Nanobody substitutions against molybdopterin converting factor subunit 2

A tryptophan, lying on a strand just past a short valine–proline loop, was the most distinctive residue of this site on Cutibacterium molybdopterin converting factor subunit 2. Helices bearing both charged and nonpolar side chains made up much of the surrounding surface. Everything said here about binding, structures and outcomes alike, came from computational prediction and was not measured.

Target sequence: MQIHTEITSSPLNLTAIRQWVGDPAAGAVVTFEGVVRDHDHGVGVTGITYSAHPSATDTLARVVAHFAECEGIRAIAVEHRVGQLIVGDVALALAVAGEHRREAFTCAMEIIDAVKAEVPIWKQQFLLEGGYEWGGLP

Starting nanobody (VHH), 118 residues: EVQLVESGGGLVQPGGSLRLSCTASGMTSGNNWLGWYRQAPGNQRELAATISSLGYIYYADSVKGRFTISRDKNTVYLQMNSLKPEDTAVYYCHLFIFRGGESAEEYWGQGTQVTVSS

Co-folded model of the target and the binder:
Amino acid sequence: MQIHTEITSSPLNLTAIRQWVGDPAAGAVVTFEGVVRDHDHGVGVTGITYSAHPSATDTLARVVAHFAECEGIRAIAVEHRVGQLIVGDVALALAVAGEHRREAFTCAMEIIDAVKAEVPIWKQQFLLEGGYEWGGLP
Amino acid sequence: EVQLVESGGGLVQPGGSLRLSCTASGMTSGNNWLGWYRQAPGNQRELAATISSLGYIYYADSVKGRFTISRDKNTVYLQMNSLKPEDTAVYYCHLFIFRGGESAEEYWGQGTQVTVSS
Repeated sequence: MQIHTEITSSPLNLTAIRQWVGDPAAGAVVTFEGVVRDHDHGVGVTGITYSAHPSATDTLARVVAHFAECEGIRAIAVEHRVGQLIVGDVALALAVAGEHRREAFTCAMEIIDAVKAEVPIWKQQFLLEGGYEWGGLP
Repeated sequence: EVQLVESGGGLVQPGGSLRLSCTASGMTSGNNWLGWYRQAPGNQRELAATISSLGYIYYADSVKGRFTISRDKNTVYLQMNSLKPEDTAVYYCHLFIFRGGESAEEYWGQGTQVTVSS
């Protein structure tokens, strides 16, 4: 199984991520984008800063490596953007190439959940009222 | 509230060893990283080593193979072997609490001086 992980301050290249997982034996490719929204809980949001703990790159690689044993998965690519993002920017991009759709979707969902829970990357949202909050709005 | 109590600094000769400890109290629940930053005079504070409540460990390249971090609940230990003059710095215990991307908190100890004389 081929695995690629990266944390970058540059815009994510979704086409490149999708192509990277390409495999002639893969009958299914699942992609996911985590996109900055224009609101949270009814409050307008103008931007988000994503920050990463210094260990985040190594942690991301180790978290995703746990999925190397998934049966029927050929390749996994996960990239997370950090720094200042605006509405519509992609913060997280994932692609999973599987032999069949069920394992590809299952693996993709589990990876997203694990990354959110275990990789120390967090957000700070800038509100229309001129304040900010650690993480997401409640 | 959250308190970090550090010990173990001092003066050693090059090639010597020291063991630092730090105990965190008053913590709330959440995944967390407990470890050590260091700051030499005139330099920026840098992460030397840290260990998560889930067992993930990180070392800076400058200390790999010489420093060993370990953890027992809310106490972290840094075994520093083969010390070099460039390891001379104030070592700060650092607690980072992470709640699944929703929030992060960090806390700092007062620092303990490590001096490696040449």

Residues are numbered sequentially along each chain, without an antibody numbering scheme. At the start, the binder's CDR1 touched target S55, T59, A117 and P120, while CDR2 lay against S55, T59, R62, V63 and E118. CDR3 covered H53 and the stretch from A117 to the tryptophan, W122. Each design was built on the best design so far and compared with it.

1. Following L54→R, the complex showed impaired predicted binding. Binder L54, in CDR2, had packed against target E118. An arginine there might have formed a salt bridge, but this variant could not be placed on the target with confidence. The position may have needed nonpolar packing more than a complementary charge. Leucine stayed.

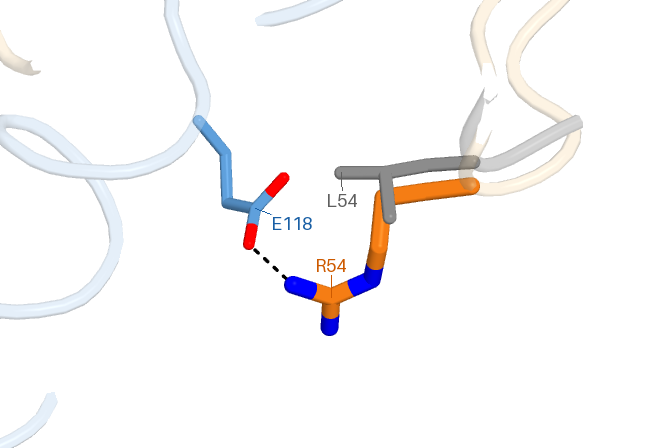
L54→R beside target E118, with the old side chain in gray, the new one in orange and target residues in blue. Here and below, any dashes link polar atoms that lie close in one sampled model; some don't hold up in repeat predictions, and the text doesn't count them.

2. The interaction made by the W33→L variant gained predicted strength over the best design so far. In CDR1, tryptophan had rested on target S55, T59 and P120. Leucine kept P120 and reached H53 in place of the helix residues. Elsewhere, the backbone of binder I57 gained a hydrogen bond to target R62, and binder F98 lost contact with target I121. A smaller side chain probably let the surfaces settle together differently. W33→L was carried forward.

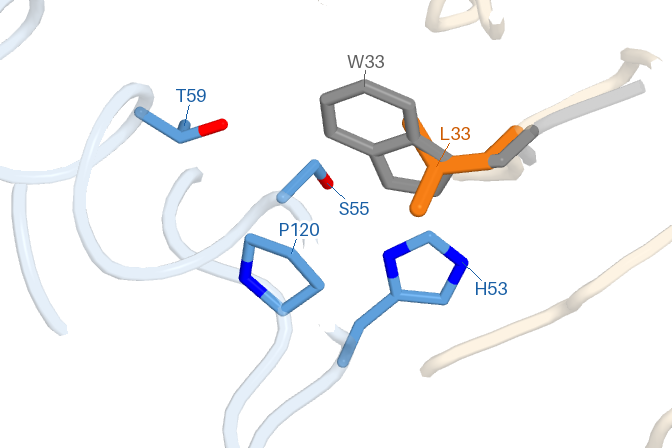
W33→L with target H53, S55, T59 and P120.

3. Following E102→D, the complex was predicted to be about equally stable. In the leucine-bearing design, CDR3 residue E102 had made a salt bridge and a backbone hydrogen bond with target K123, while sitting near the like charge of target D40. The shorter aspartate only grazed K123 and W134. Either the lost attraction and the relieved repulsion canceled, or neither mattered much. The substitution was not kept.

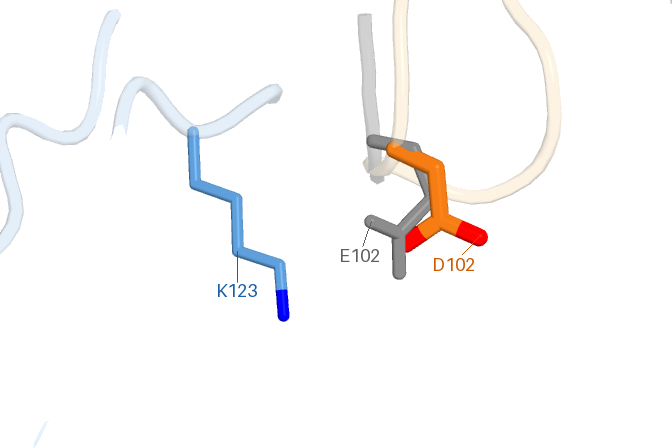
E102→D with target K123.

4. Following F98→N, the target was expected to be bound less well than by the best design so far. The CDR3 phenylalanine had lain across target E118, V119 and P120, and the asparagine variant had no reliable modelled arrangement. A small polar amide was probably a poor replacement for a broad ring on this largely nonpolar loop. F98 stayed.

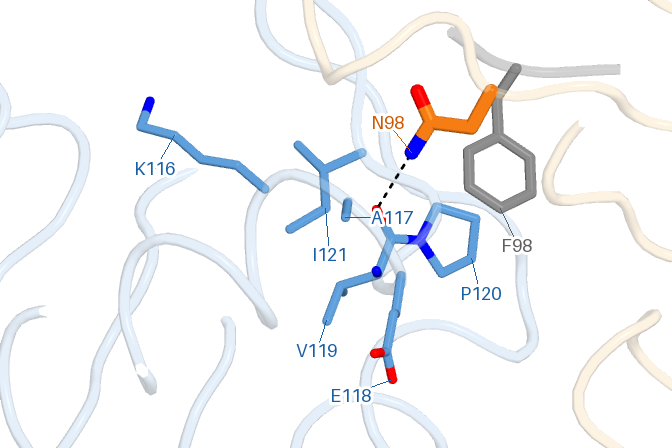
F98→N with the target stretch from K116 to I121.

5. For the variant with L54→F and S103→T, predicted affinity held steady. Binder F54 kept the packing on target E118 and added A117. In CDR3, S103 had brushed target W122, and threonine brushed K123 and W134 just as lightly. Together with the arginine result, this suggested that position 54 accepted hydrophobic side chains of different sizes, although the paired substitution left that uncertain. Neither was kept.

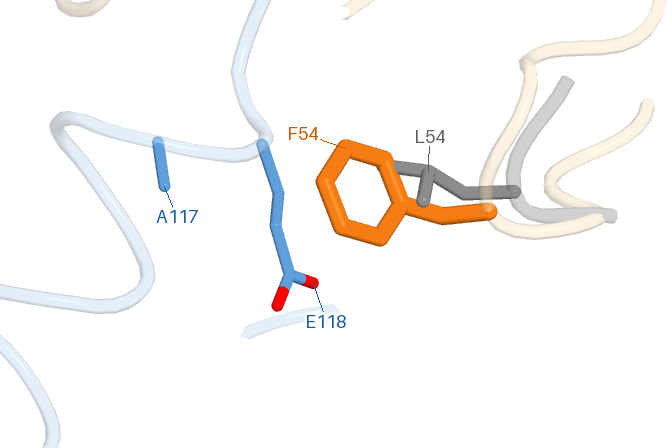
L54→F with target A117 and E118.

6. Y56→N with G100→D: predicted binding deteriorated. Binder Y56, in CDR2, had packed against target T59, R62, V63, H66 and E118 and hydrogen-bonded to E118. Asparagine retained only the hydrogen bond. In CDR3, G100 had scarcely touched target K116 and A117, whereas aspartate packed on K116, and binder E102 lost its salt bridge to K123. Losing the ring was a plausible cause, but this pair could not establish it. Both were dropped.

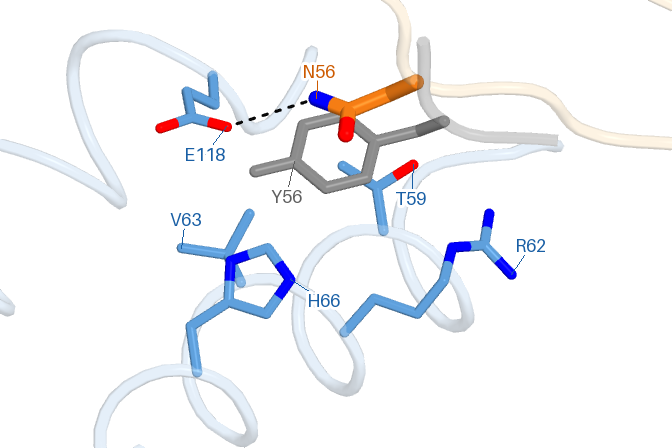
Y56→N with target T59, R62, V63, H66 and E118.

7. Following L33→F, the complex showed weaker modelled binding. Phenylalanine held on to target P120 but lost the contact leucine had made with H53, and new packing of binder F96 on P120 did not compensate. With both aromatic residues now behind leucine, position 33 appeared to suit a compact aliphatic side chain able to fit against H53 as well as the proline. L33 stayed.

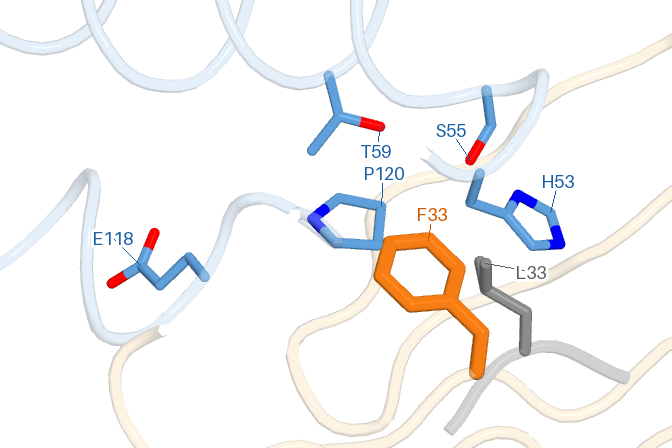
L33→F with target H53, S55, T59, E118 and P120.

8. The interaction made by the Y58→T variant kept roughly the predicted strength of the best design so far. This CDR2 tyrosine had packed on target S55 and D58. Threonine touched only S55, while binder F96 picked up P120. The ring at position 58 therefore seemed dispensable, but removing it brought no advantage, so Y58 remained.

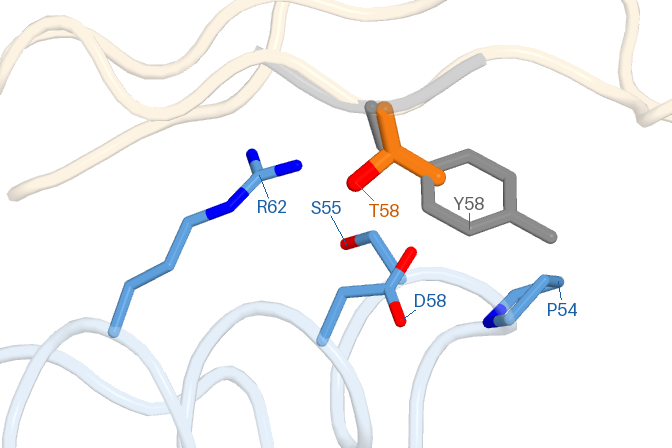
Y58→T with target P54, S55, D58 and R62.

9. Following Y56→T and G100→Q, the modelled complex was far less stable. No dependable binding geometry emerged to replace the broad helix contact of binder Y56 or the light touch of G100 on target K116 and A117. Threonine was presumably too short to cover the same surface, but the glycine had again changed too, and it might have mattered for the shape of CDR3. Neither substitution was kept.

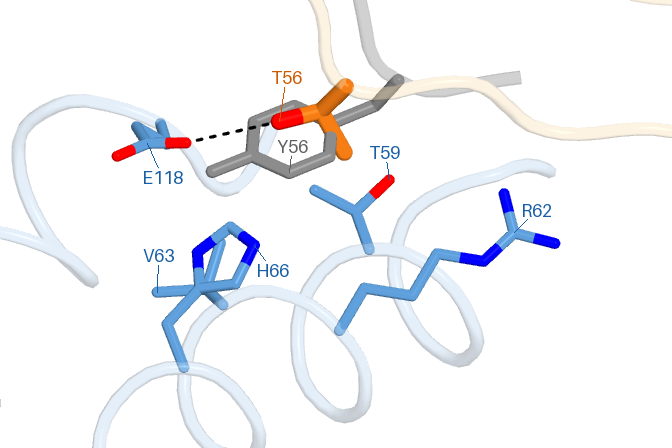
Y56→T with target T59, R62, V63, H66 and E118.

10. Following N31→K, the target was predicted to be bound worse. Binder N31, in CDR1, had hydrogen-bonded to the backbone of target A117, whereas lysine made only glancing contact with that residue. The short amide probably had the right reach for this bond, which a long, flexible side chain could not reproduce. N31 stayed.

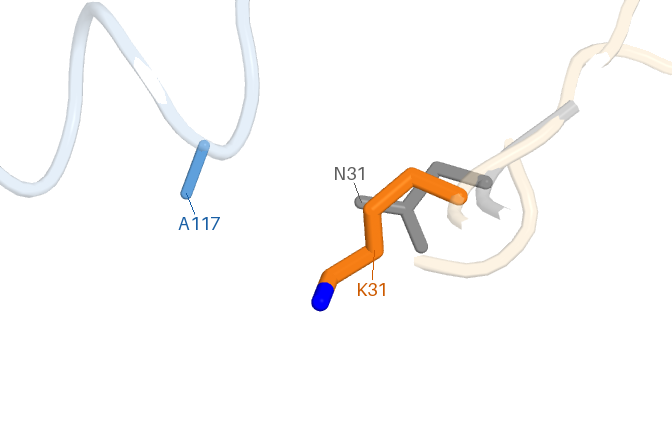
N31→K with target A117.

11. For the variant with L33→I and Y58→E, computed affinity was essentially unchanged. Isoleucine packed on target H53 and P120 as leucine had, consistent with an aliphatic preference. Binder E58 retained the contacts with target S55 and D58 and formed a salt bridge with R62, but it also brought its negative charge close to D58, which may have offset the benefit. Binder framework residue Y37 gained a hydrogen bond to H53. The pair was not carried forward.

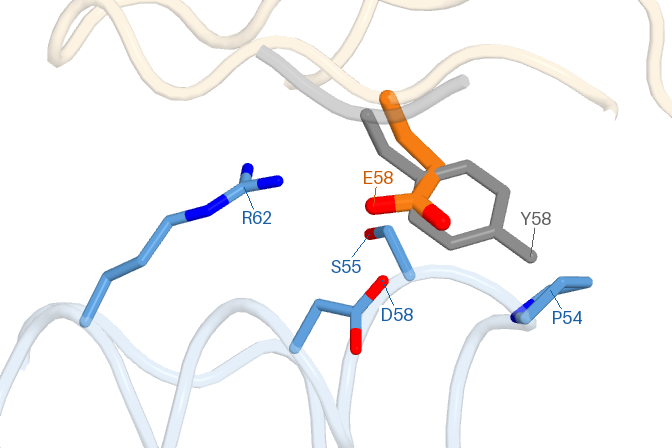
Y58→E with target P54, S55, D58 and R62.

12. Y56→Q: predicted binding deteriorated sharply. The variant could not be docked with confidence, so nothing could be seen to replace the tyrosine's packing along the target helix or its hydrogen bond to E118. This time position 56 had changed alone, showing that losing the tyrosine was enough for a large predicted loss. All the polar replacements pointed to a need for the ring's broad surface. Y56 stayed.

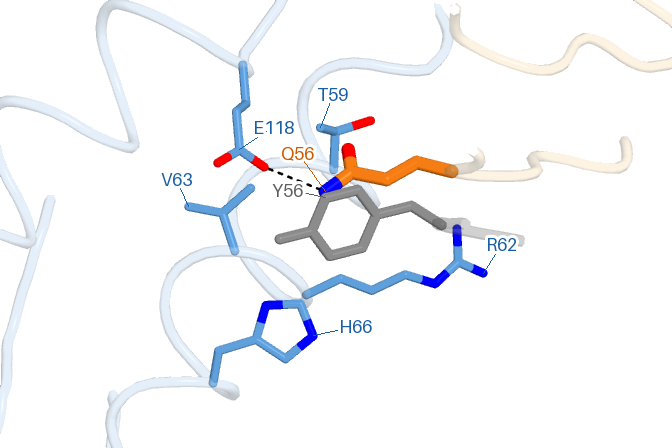
Y56→Q with target T59, R62, V63, H66 and E118.

13. Following Y58→Q, the complex showed poorer predicted binding. Where binder Y58 had packed on target S55 and D58, the glutamine variant gave no trustworthy structure to inspect. Threonine had been tolerated here, as had glutamate alongside L33→I, so loss of the ring alone was not a sufficient reason. The contacts did not explain this result, and Y58 was retained.

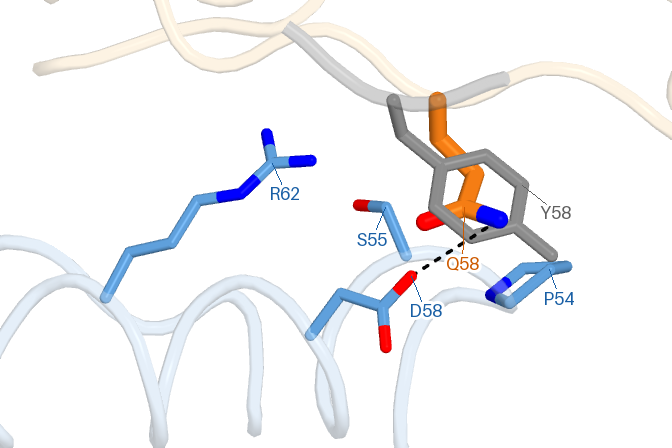
Y58→Q with target P54, S55, D58 and R62.

14. The interaction made by the I57→E variant was about as strong, in the prediction, as that of the best design so far. Both residues at this CDR2 position hydrogen-bonded to target R62 through the backbone, which needs no particular side chain. Glutamate formed no salt bridge with the arginine, and neighboring binder Y56 lost its packing on target T59. The substitution was not kept.

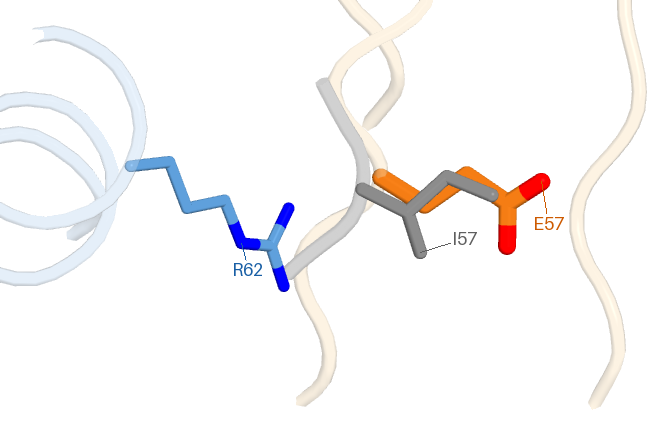
I57→E with target R62.

15. Following G101→Y, the complex was predicted to be more stable. This CDR3 glycine had offered only a backbone hydrogen bond to target K123. Tyrosine packed against target Y50, H80, K116 and I121 and hydrogen-bonded to H80. Binder Y37 also gained a bond to target H53, while E102 lost its salt bridge with K123. The ring probably filled an unused patch where aromatic and aliphatic surfaces lay beside a polar partner. G101→Y was carried forward.

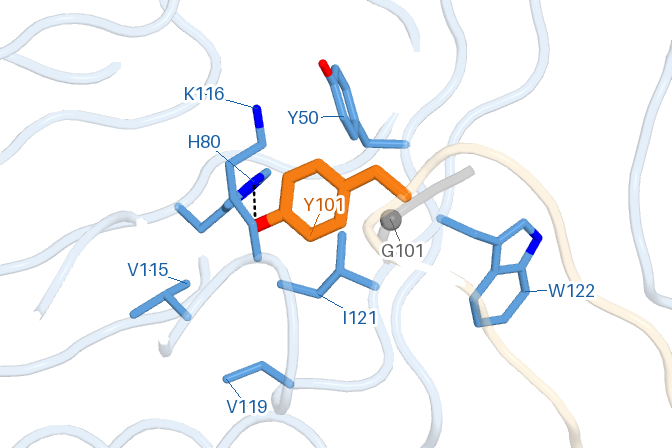
G101→Y with target Y50, H80, V115, K116, V119, I121 and W122.

16. Following I57→N and A104→V, the target was expected to be bound better than by the best design so far. Binder N57 kept the backbone hydrogen bond to target R62 and added a side-chain bond to it. In CDR3, valine packed on target W122 as alanine had, presumably with more nonpolar surface. The bond from binder Y37 to H53 disappeared. Either substitution could have supplied the gain, and both were carried forward.

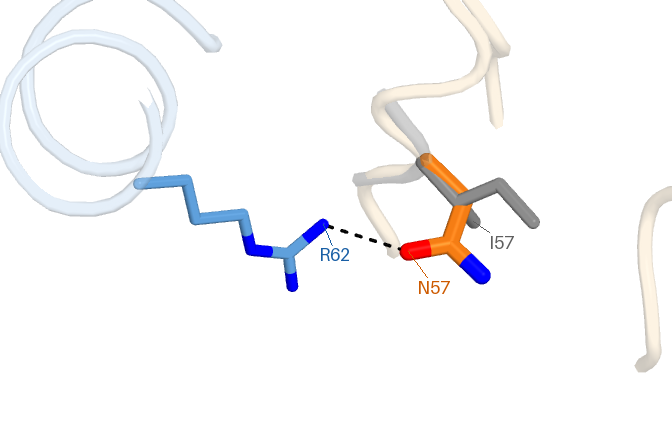
I57→N with target R62.

17. For the Y101→S variant, predicted affinity declined. Binder Y101 had been packing on target Y50, H80, K116 and I121, with a hydrogen bond to H80 and a backbone bond to K123. Serine merely packed on K123, and binder F98 lost contact with target V119. Like glycine, serine was apparently too small to fill the patch, and its hydroxyl could not stand in for tyrosine's. Y101 stayed.

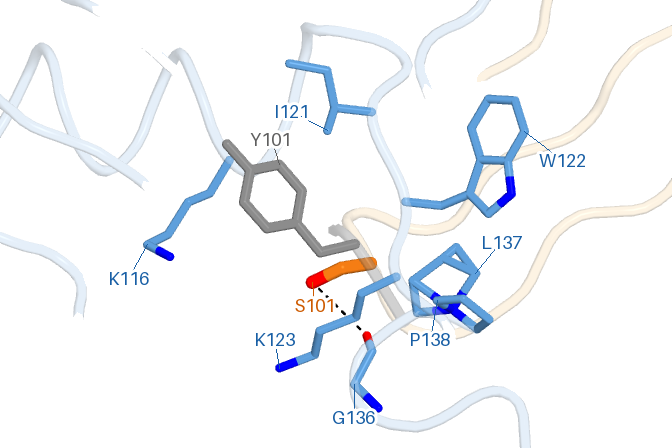
Y101→S with target K116, I121, W122, K123, G136, L137 and P138.

18. E102→D with E106→W: predicted binding held steady. Binder E102 by now only grazed target K123, and aspartate made similarly faint contacts with K123 and W134 through L137. Position 106, also in CDR3, had no consistent target contact as either residue. Binder Y37 regained its bond to H53 and Y101 added packing on K123, without a net benefit. Neither substitution was kept.

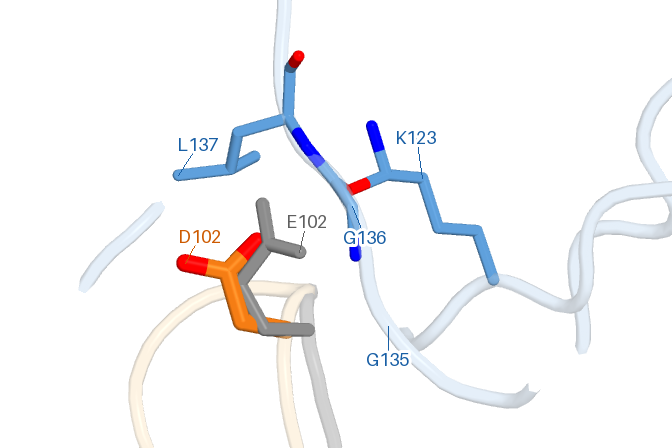
E102→D with target K123, G135, G136 and L137.

The best design overall was design 16, carrying W33→L, I57→N, G101→Y and A104→V. Its predicted binding was far better than that of the starting nanobody, although its modelled interface was only moderately confident.

Final sequence: EVQLVESGGGLVQPGGSLRLSCTASGMTSGNNLLGWYRQAPGNQRELAATISSLGYNYYADSVKGRFTISRDKNTVYLQMNSLKPEDTAVYYCHLFIFRGYESVEEYWGQGTQVTVSS

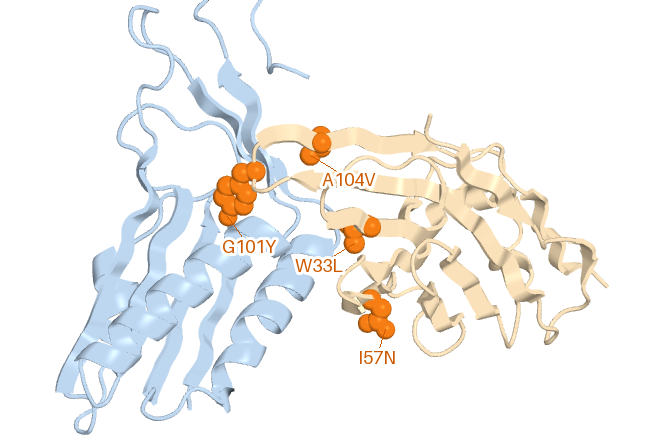
The whole final complex, with the target in pale blue, the binder in pale orange and side chains that differ from the start as orange spheres.

The predictions favored aromatic side chains at three binder positions: Y56 along the target helix from T59 to H66 with a hydrogen bond to E118, F98 across E118 to P120, and Y101 against Y50, H80, K116 and I121. Around these, they favored a compact aliphatic residue at 33 against H53 and P120, a hydrophobic residue at 54 on E118, and asparagine at 31 for the backbone of A117. N57 on R62 and V104 on W122 were favored as a pair, while L47 and F96 supplied packing that was never tested.

The substitutions to avoid, by these predictions, were smaller polar residues at 56, 98 or 101, aromatic rings at 33, arginine at 54, lysine at 31 and glutamine at 58. Placing a charge near an opposite one on the target never improved predicted binding, and the salt bridge to K123 appeared expendable. This site seemed to reward close-fitting nonpolar surface supported by well-placed hydrogen bonds.